The target is a bacterial acyl carrier protein, which ferries growing acyl chains between enzymes. Its site spans helices and adjoining loops, mixing hydrophobic and acidic side chains.

Target sequence: MSEEAIAQRVIRVIAKNKKMAPEELSPVTRFEDLKMDSLDALNMIFALEEEFDINIPNEEAVKMKSVEEAIHGVEELLKAKSSLSN

Starting nanobody sequence: QVQLVESGGGSAQPGGSLRLSCAVSGSGFRIFIMGWFRQAPGKQRELVARIRVVGGRTNYADSVKGRFTISRDNGWNTVYLQSNSLKPEDSAVYYCNVLTGLIDTFDLYSYWGQGTQVTVSS

Modelled complex:
Amino acid sequence: MSEEAIAQRVIRVIAKNKKMAPEELSPVTRFEDLKMDSLDALNMIFALEEEFDINIPNEEAVKMKSVEEAIHGVEELLKAKSSLSN
Amino acid sequence: QVQLVESGGGSAQPGGSLRLSCAVSGSGFRIFIMGWFRQAPGKQRELVARIRVVGGRTNYADSVKGRFTISRDNGWNTVYLQSNSLKPEDSAVYYCNVLTGLIDTFDLYSYWGQGTQVTVSS
């Protein structure tokens, strides 16, 4: 269970944040098409930070315009976090 | 357009203090996150501190916890970094960074200041 797909976790977080069923989202879903505004974007970023225990830099946050871009960004941040020894 | 102007950098003795300021100017945007980063020669830029506009939650790098404090004015036009108990290792260029958004669009925008040098004598 330690390697539950990051994609599945990201989708669940976004779906919960937008009060949608997870099956309404796919990797190609763009957040603009969900009628999200910038506050929705910010709240999504904070929900992802909480779920994965990461800090999402502003430069990564601005790139997250679709589900797959959010998945990729989280994957890269977790990779960087795990490569840093204490 | 959003413009950021840092000030308050300079030289300090070990154990001294400096207060950095970053004035944010422009209109037509909301500020969501304000923060400070630093980059020493030969090193990657690193987060020092950030503050969320909503709720005021702060985050600090472990290397500065208990010594540095991020704060802002009531209007959220200026963010500060009170840098106490300075060490030679704190010497770097310090950059202000803000995350903004426009009403009725999904897009978020990141803006950087030009940086201010902090030098702590060894």

All structures and binding effects described here are computed, not measured. Numbering is sequential along each chain, rather than by an antibody scheme. Mutations are always in the binder, and each step is compared with the reference, the best design so far.

Step 1 combines I33R in CDR1 with T105R and F106Y in CDR3. I33 rests on target L42 and F46, T105 pairs backbones with target S38, and F106 lies against target F31, M36, A41 and K65. The modelled interface improves, and this becomes the reference. R33 forms a salt bridge with target E49 and hydrogen bonds to N58 and the I56 backbone. Y106 keeps the ring's packing and adds a hydrogen bond to the target M64 backbone, while R105 preserves the backbone pairing. The added polar contacts plausibly contribute, though no mutation is isolated.

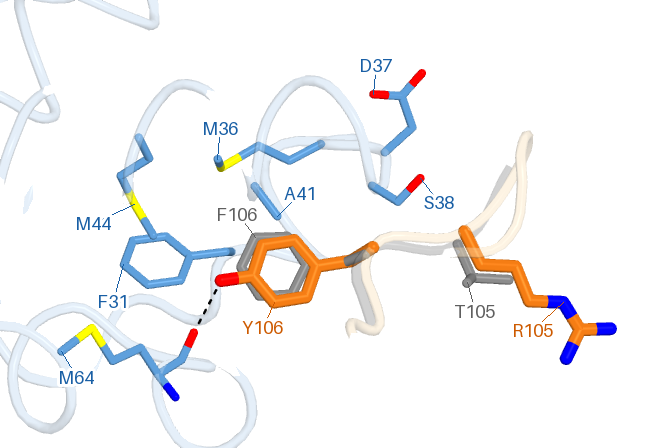
F106Y and T105R near target F31, M36, S38 and M64, with old side chains gray, new ones orange and target residues blue. In every panel, a dashed line is a polar contact in that particular model; some don't hold up in repeat predictions, and the text doesn't count them.

Step 2 makes V53A in CDR2, and G101L and L108M in CDR3. V53 has no stable contact, G101 grazes target S38, and L108 meets target S38, A41, A61 and V62. The result is a large predicted loss. L101 reaches target S38 and A41, but M108 leaves both, and binder F32, L102 and R105 lose their contacts with S38. Rearrangement around that serine may be responsible.

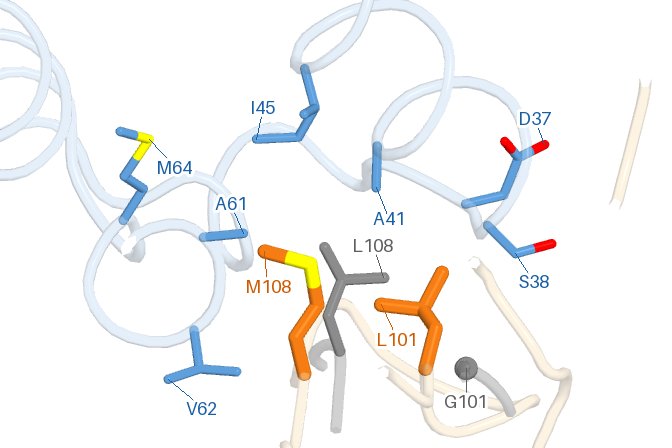
L108M and G101L beside target S38, A41, A61 and V62.

Step 3 pairs G101L with F32L in CDR1 and S110N in CDR3. G101 skims target S38, F32 contacts target S38 and L42, and S110 touches target N58 and hydrogen-bonds to E59. Predicted affinity is much lower. N110 adds a hydrogen bond to target N58, yet as L101 settles against S38 and A41, binder L32, R105 and L108 disengage from S38. The leucine may crowd its neighbours in this setting.

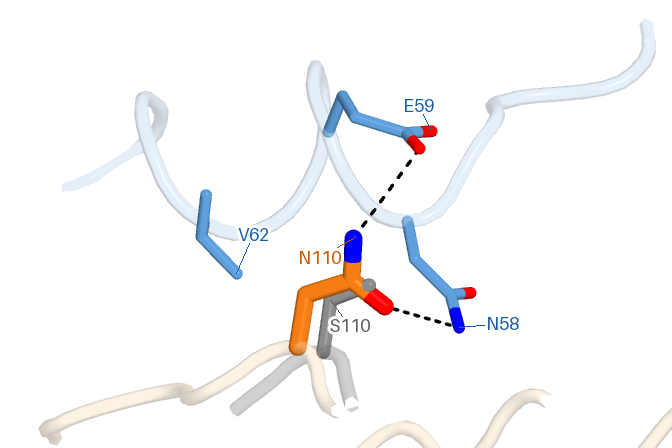
S110N with target N58, E59 and V62.

Step 4 introduces L102I, R105K and D107I in CDR3. L102 and R105 hydrogen-bond to target S38 through their backbones, and D107 forms a salt bridge with target K65. Predicted binding is essentially unchanged, so the reference stays. Both backbone bonds survive, as they need no particular side chain. The salt bridge disappears and binder D104 approaches the like-charged target D37, without evident net cost.

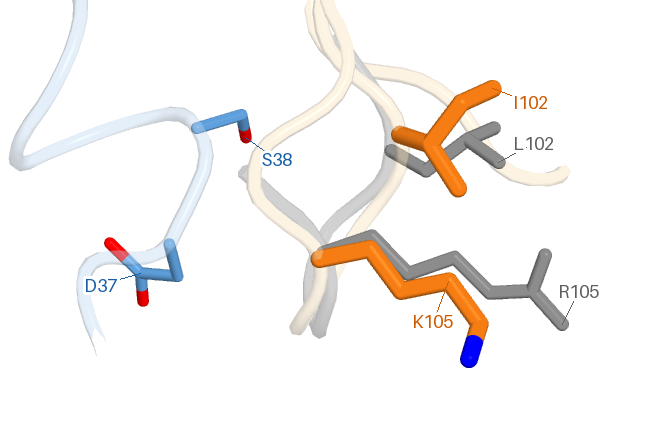
R105K and L102I near target D37 and S38.

Step 5 makes N97Q, L99M and Y106K in CDR3. N97 hydrogen-bonds to target N58, L99 leans on that same residue, and Y106 occupies the patch around target F31 and M36. The modelled interface deteriorates sharply, and no reliable binding pose emerges. Lysine may be a poor substitute for a ring on this largely nonpolar patch, but the changes beside target N58 could matter as much.

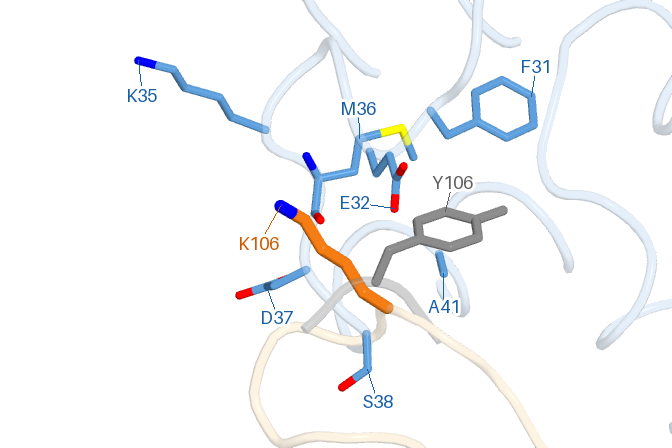
Y106K laid onto the earlier design's pose, near target F31, M36 and A41.

Step 6 applies V98T, I103L and D104Y to marginal CDR3 positions: V98 brushes target N58, I103 target D37 and S38, and D104 target D37. The combination is predicted to diminish binding greatly. The new side chains remain peripheral, and binder R57 loses its salt bridge to target E50. These contacts do not readily explain so large an effect.

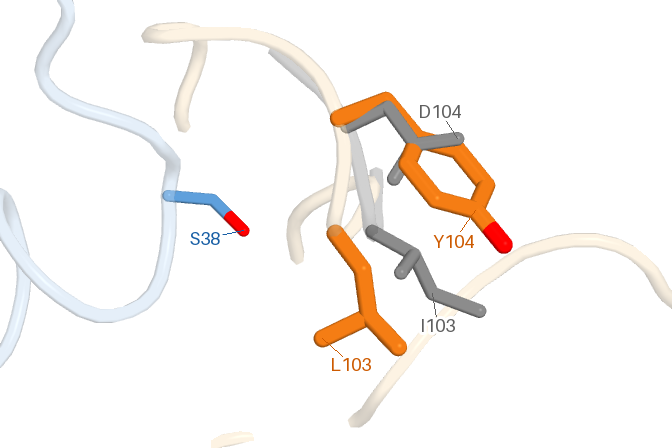
I103L and D104Y near target S38.

Step 7 combines R30N in CDR1, R52K in CDR2 and Y106N. R30 grazes target L39, R52 lies on target F46 and pairs with E49 and E50, and Y106 covers the target F31 patch. A large predicted loss follows. N30 makes no lasting contact, and K52 retains only the packing. N106 shifts to target E32, M36 and D37, leaving F31, A41, M64 and K65. Losing the ring's broad coverage is a likely contributor.

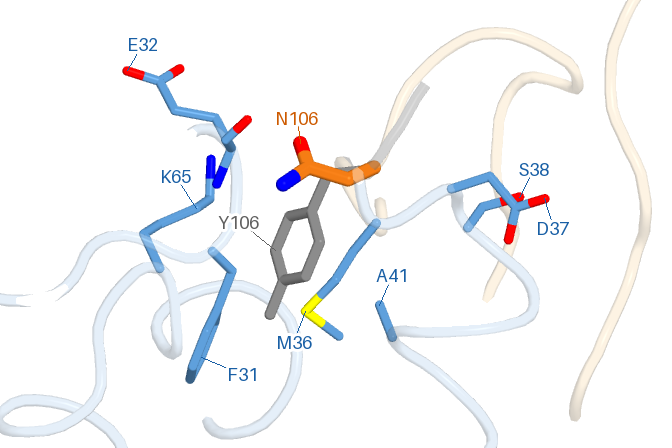
Y106N among target F31, E32, M36, D37 and A41.

Step 8 introduces R33Y, L99Q and R105N. R33 links target E49, I56 and N58, L99 contacts target N58, and R105 pairs with the target S38 backbone. Predicted affinity is far lower, with no dependable pose. Tyrosine cannot reproduce arginine's salt bridge, and glutamine makes position 99 polar; either could unsettle the region around target N58.

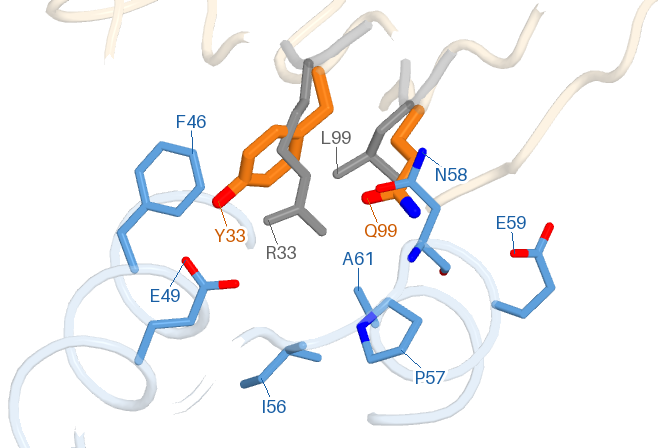
R33Y and L99Q laid onto the earlier design's pose, near target E49, I56 and N58.

Step 9 makes F32L, L102S and S110N. F32 touches target S38 and L42, the L102 backbone bonds to target S38, and S110 engages target N58 and E59. This set is predicted to boost binding and becomes the reference. L32 and S102 preserve their predecessors' contacts, while N110 hydrogen-bonds to target N58 instead of E59. Binder Y106 gains contact with target E32 and a backbone bond to M36, R30 reaches target L39, and D107 loses its salt bridge. Since step 3 shares F32L and S110N, the difference lies in having L102S rather than G101L, perhaps through better seating of CDR3.

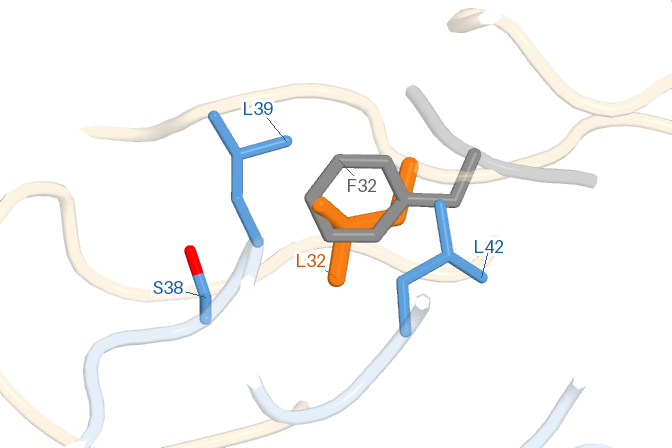
F32L beside target S38, L39 and L42.

Step 10 combines R33E, R57H in CDR2, and D107Y. R33 pairs with target E49, R57 rests on target F46 and pairs with E50, and D107 skims target S38. The modelled interface deteriorates markedly. Both salt bridges vanish, and E33 keeps only a hydrogen bond to target N58. Binder Y107 and R105 engage target E32, evidently without compensating. Placing a negative charge near target E49 is a plausible cause.

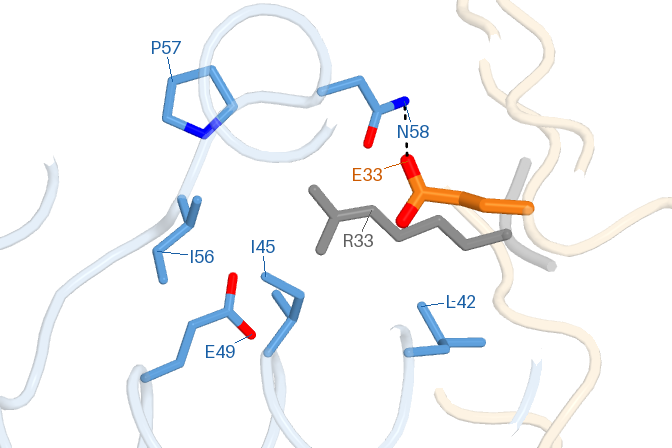
R33E near target E49, I56 and N58.

Step 11 applies R30N, R105Y and L108Y. R30 engages target D37, S38 and L39, R105 bonds to the target S38 backbone, and L108 sits against target S38, A41 and V62. The predicted loss is large, and the binder cannot be placed with confidence. Tyrosine may be too bulky at position 108, although its effect cannot be separated from the others.

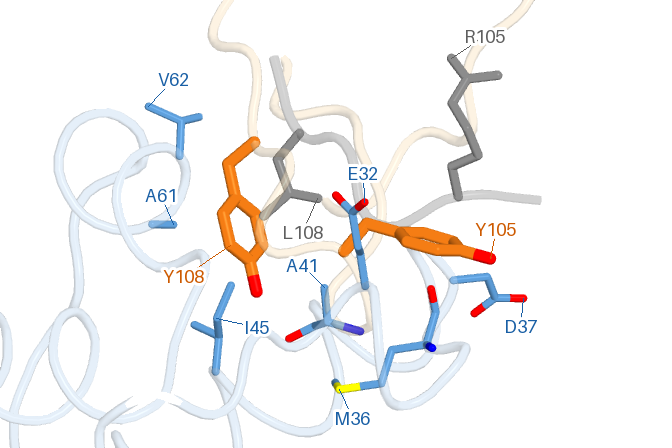
L108Y and R105Y laid onto the earlier design's pose, near target D37, A41 and V62.

Step 12 makes R52P, G101L and L108M. R52 contacts target F46 and E49, G101 grazes target S38, and L108 touches target S38, A41 and V62. Predicted affinity is higher, making this the reference. P52 meets target L42, L101 covers target D37 and S38, and M108 extends across target I45, A61 and V62. Binder S102 and R105 lose their backbone bonds to target S38, while D107 regains target K65. Added nonpolar packing may outweigh the lost polar contacts. G101L and L108M also appear in step 2, so their value seems to depend on the surrounding sequence.

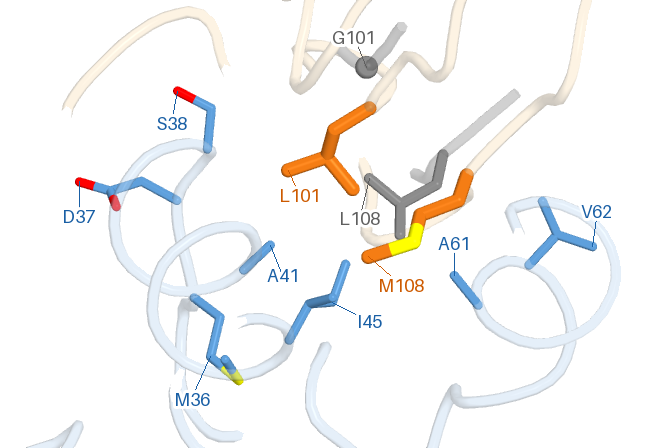
L108M and G101L with target D37, S38, I45, A61 and V62.

Step 13 introduces G56R in CDR2, L99I and Y106D. G56 brushes target F46, L99 contacts target N58, and Y106 fills the target F31 patch and bonds to E32 through its backbone. Predicted binding diminishes severely, leaving no credible pose. Aspartate removes the ring and brings negative charge near target E32, a probable penalty, though the other mutations may add to it.

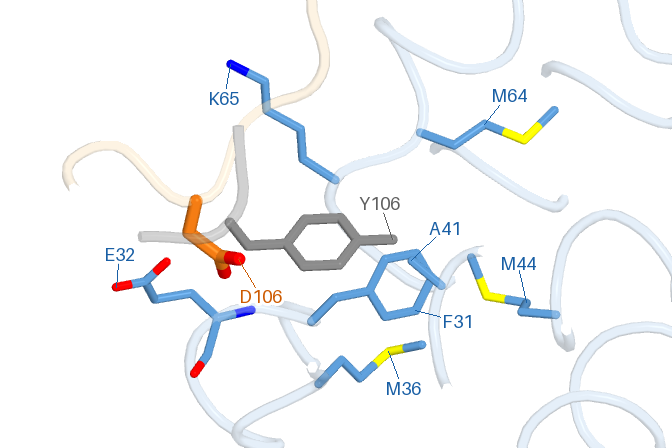
Y106D laid onto the earlier design's pose, near target F31, E32 and M36.

Step 14 combines L32Y with V54Y and G56S in CDR2. L32 touches target S38 and L42, while V54 skims target L39 and L42, and G56 target F46. The outcome is a large predicted loss. Both tyrosines contact target L42, Y32 trades S38 for I45, and S56 is unengaged. Binder P52 loses target L42, and R57 reaches target E49 and D53. The added bulk may displace CDR2.

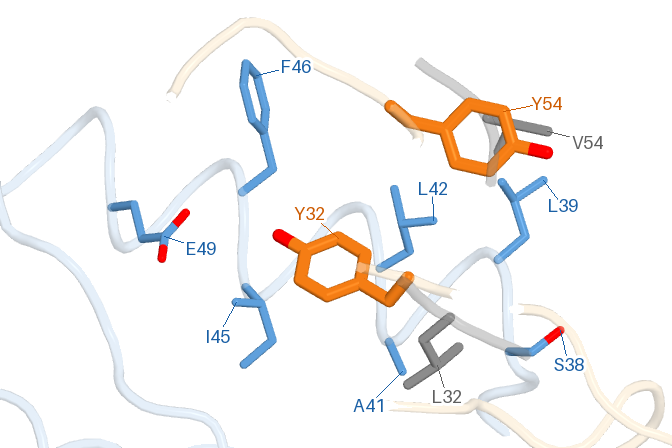
L32Y and V54Y around target S38, L42 and I45.

Step 15 makes R57L, L99N and Y106L. R57 contacts target F46 and E50, L99 target N58, and Y106 the target F31 patch. Predicted affinity is far lower, and the pose is unresolved. Leucine may cover too little of the aromatic ring's footprint, or position 99 may not accept asparagine.

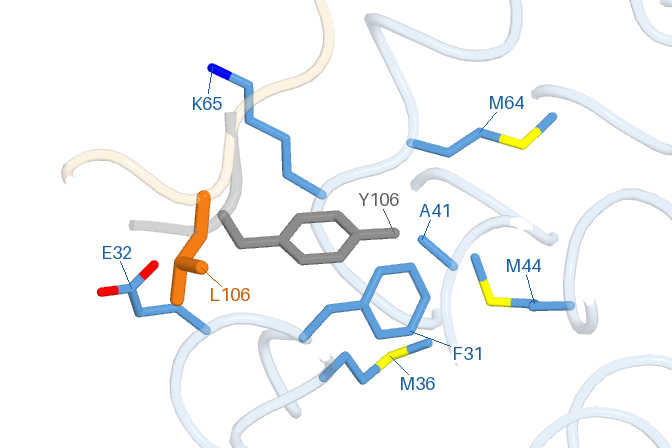
Y106L laid onto the earlier design's pose, near target F31, M36 and A41.

Step 16 applies R30F, Y106W and N110Y. R30 rests on target S38, Y106 on the target F31 patch, and N110 hydrogen-bonds to target N58 and E59. The modelled interface deteriorates. F30 keeps target S38, and W106 keeps the patch while adding target M44 and a bond to the M64 backbone. However, Y110 offers packing without hydrogen bonds, binder L101 loses target D37, and M108 loses target I45. These losses may outweigh the larger ring's reach.

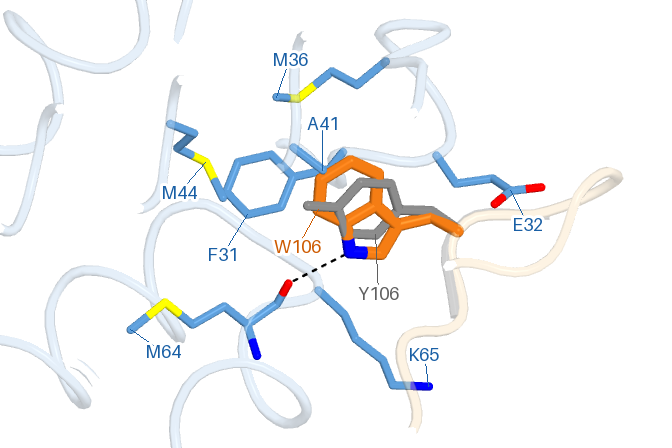
Y106W among target F31, M36, M44 and M64.

Step 17 introduces L32H, L99F and, in CDR3, Y109N. L32 contacts target S38 and L42, L99 target N58, and Y109 only grazes target V62. A large predicted loss results, with no trustworthy pose. Every variant replacing L99 shares this fate, suggesting a tight fit there, although other mutations always accompany the change.

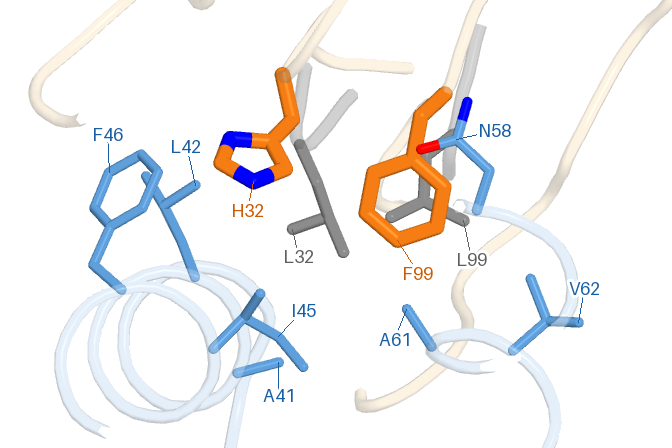
L99F and L32H laid onto the earlier design's pose, near target L42, I45 and N58.

Step 18 combines R30H, R57L and Y109L. R30 touches target S38, R57 engages target F46 and E50, and Y109 brushes target V62. Predicted affinity is about the same, and the reference stands. H30 and L109 keep similar contacts. L57 disengages, while binder P52 picks up target F46 and M108 target A41. The E50 salt bridge thus appears dispensable, which points to positions 99 and 106 for the loss in step 15.

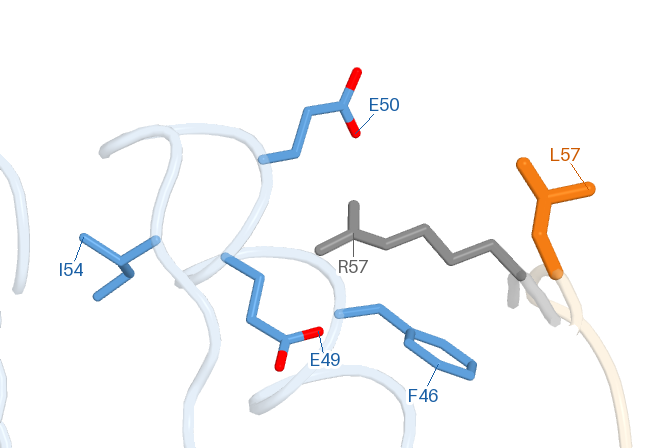
R57L near target F46, E49 and E50.

The best design comes from step 12 and carries F32L, I33R, R52P, G101L, L102S, T105R, F106Y, L108M and S110N. Its interface is modelled with confidence, and its predicted affinity is far higher than that of the starting nanobody.

Final sequence: QVQLVESGGGSAQPGGSLRLSCAVSGSGFRILRMGWFRQAPGKQRELVARIPVVGGRTNYADSVKGRFTISRDNGWNTVYLQSNSLKPEDSAVYYCNVLTLSIDRYDMYNYWGQGTQVTVSS

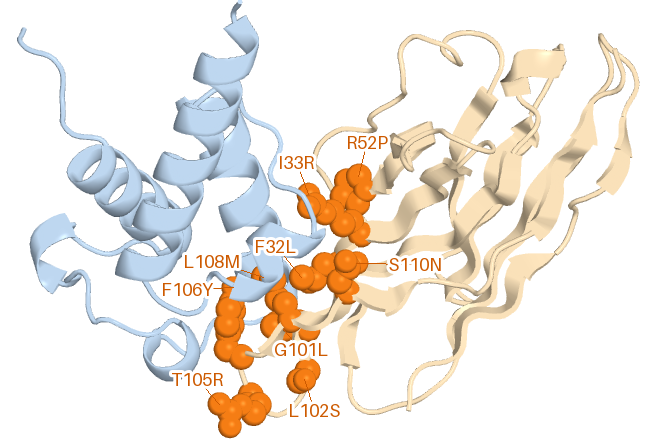
The final complex, with the target pale blue, the binder pale orange and side chains that differ from the start as orange spheres.

With the caveat that no mutation is tested alone, the predictions favor an aromatic ring at binder position 106, tyrosine in the best design, over target F31, M36 and A41. They favor arginine at binder 33 to link target E49, I56 and N58, with binder R50 also pairing with E49. Around target N58, they favor keeping binder L99 and hydrogen-bonding side chains at 97 and 110. Moderately sized nonpolar residues at binder 32, 52 and 108 suit target L42, I45, A61 and V62, while leucine at 101 depends on context. The salt bridges to target E50 and K65 appear less important. The predictions argue against acidic residues at binder 33 or 106, nonaromatic residues at 106, replacing L99, and tyrosines crowded around target L42.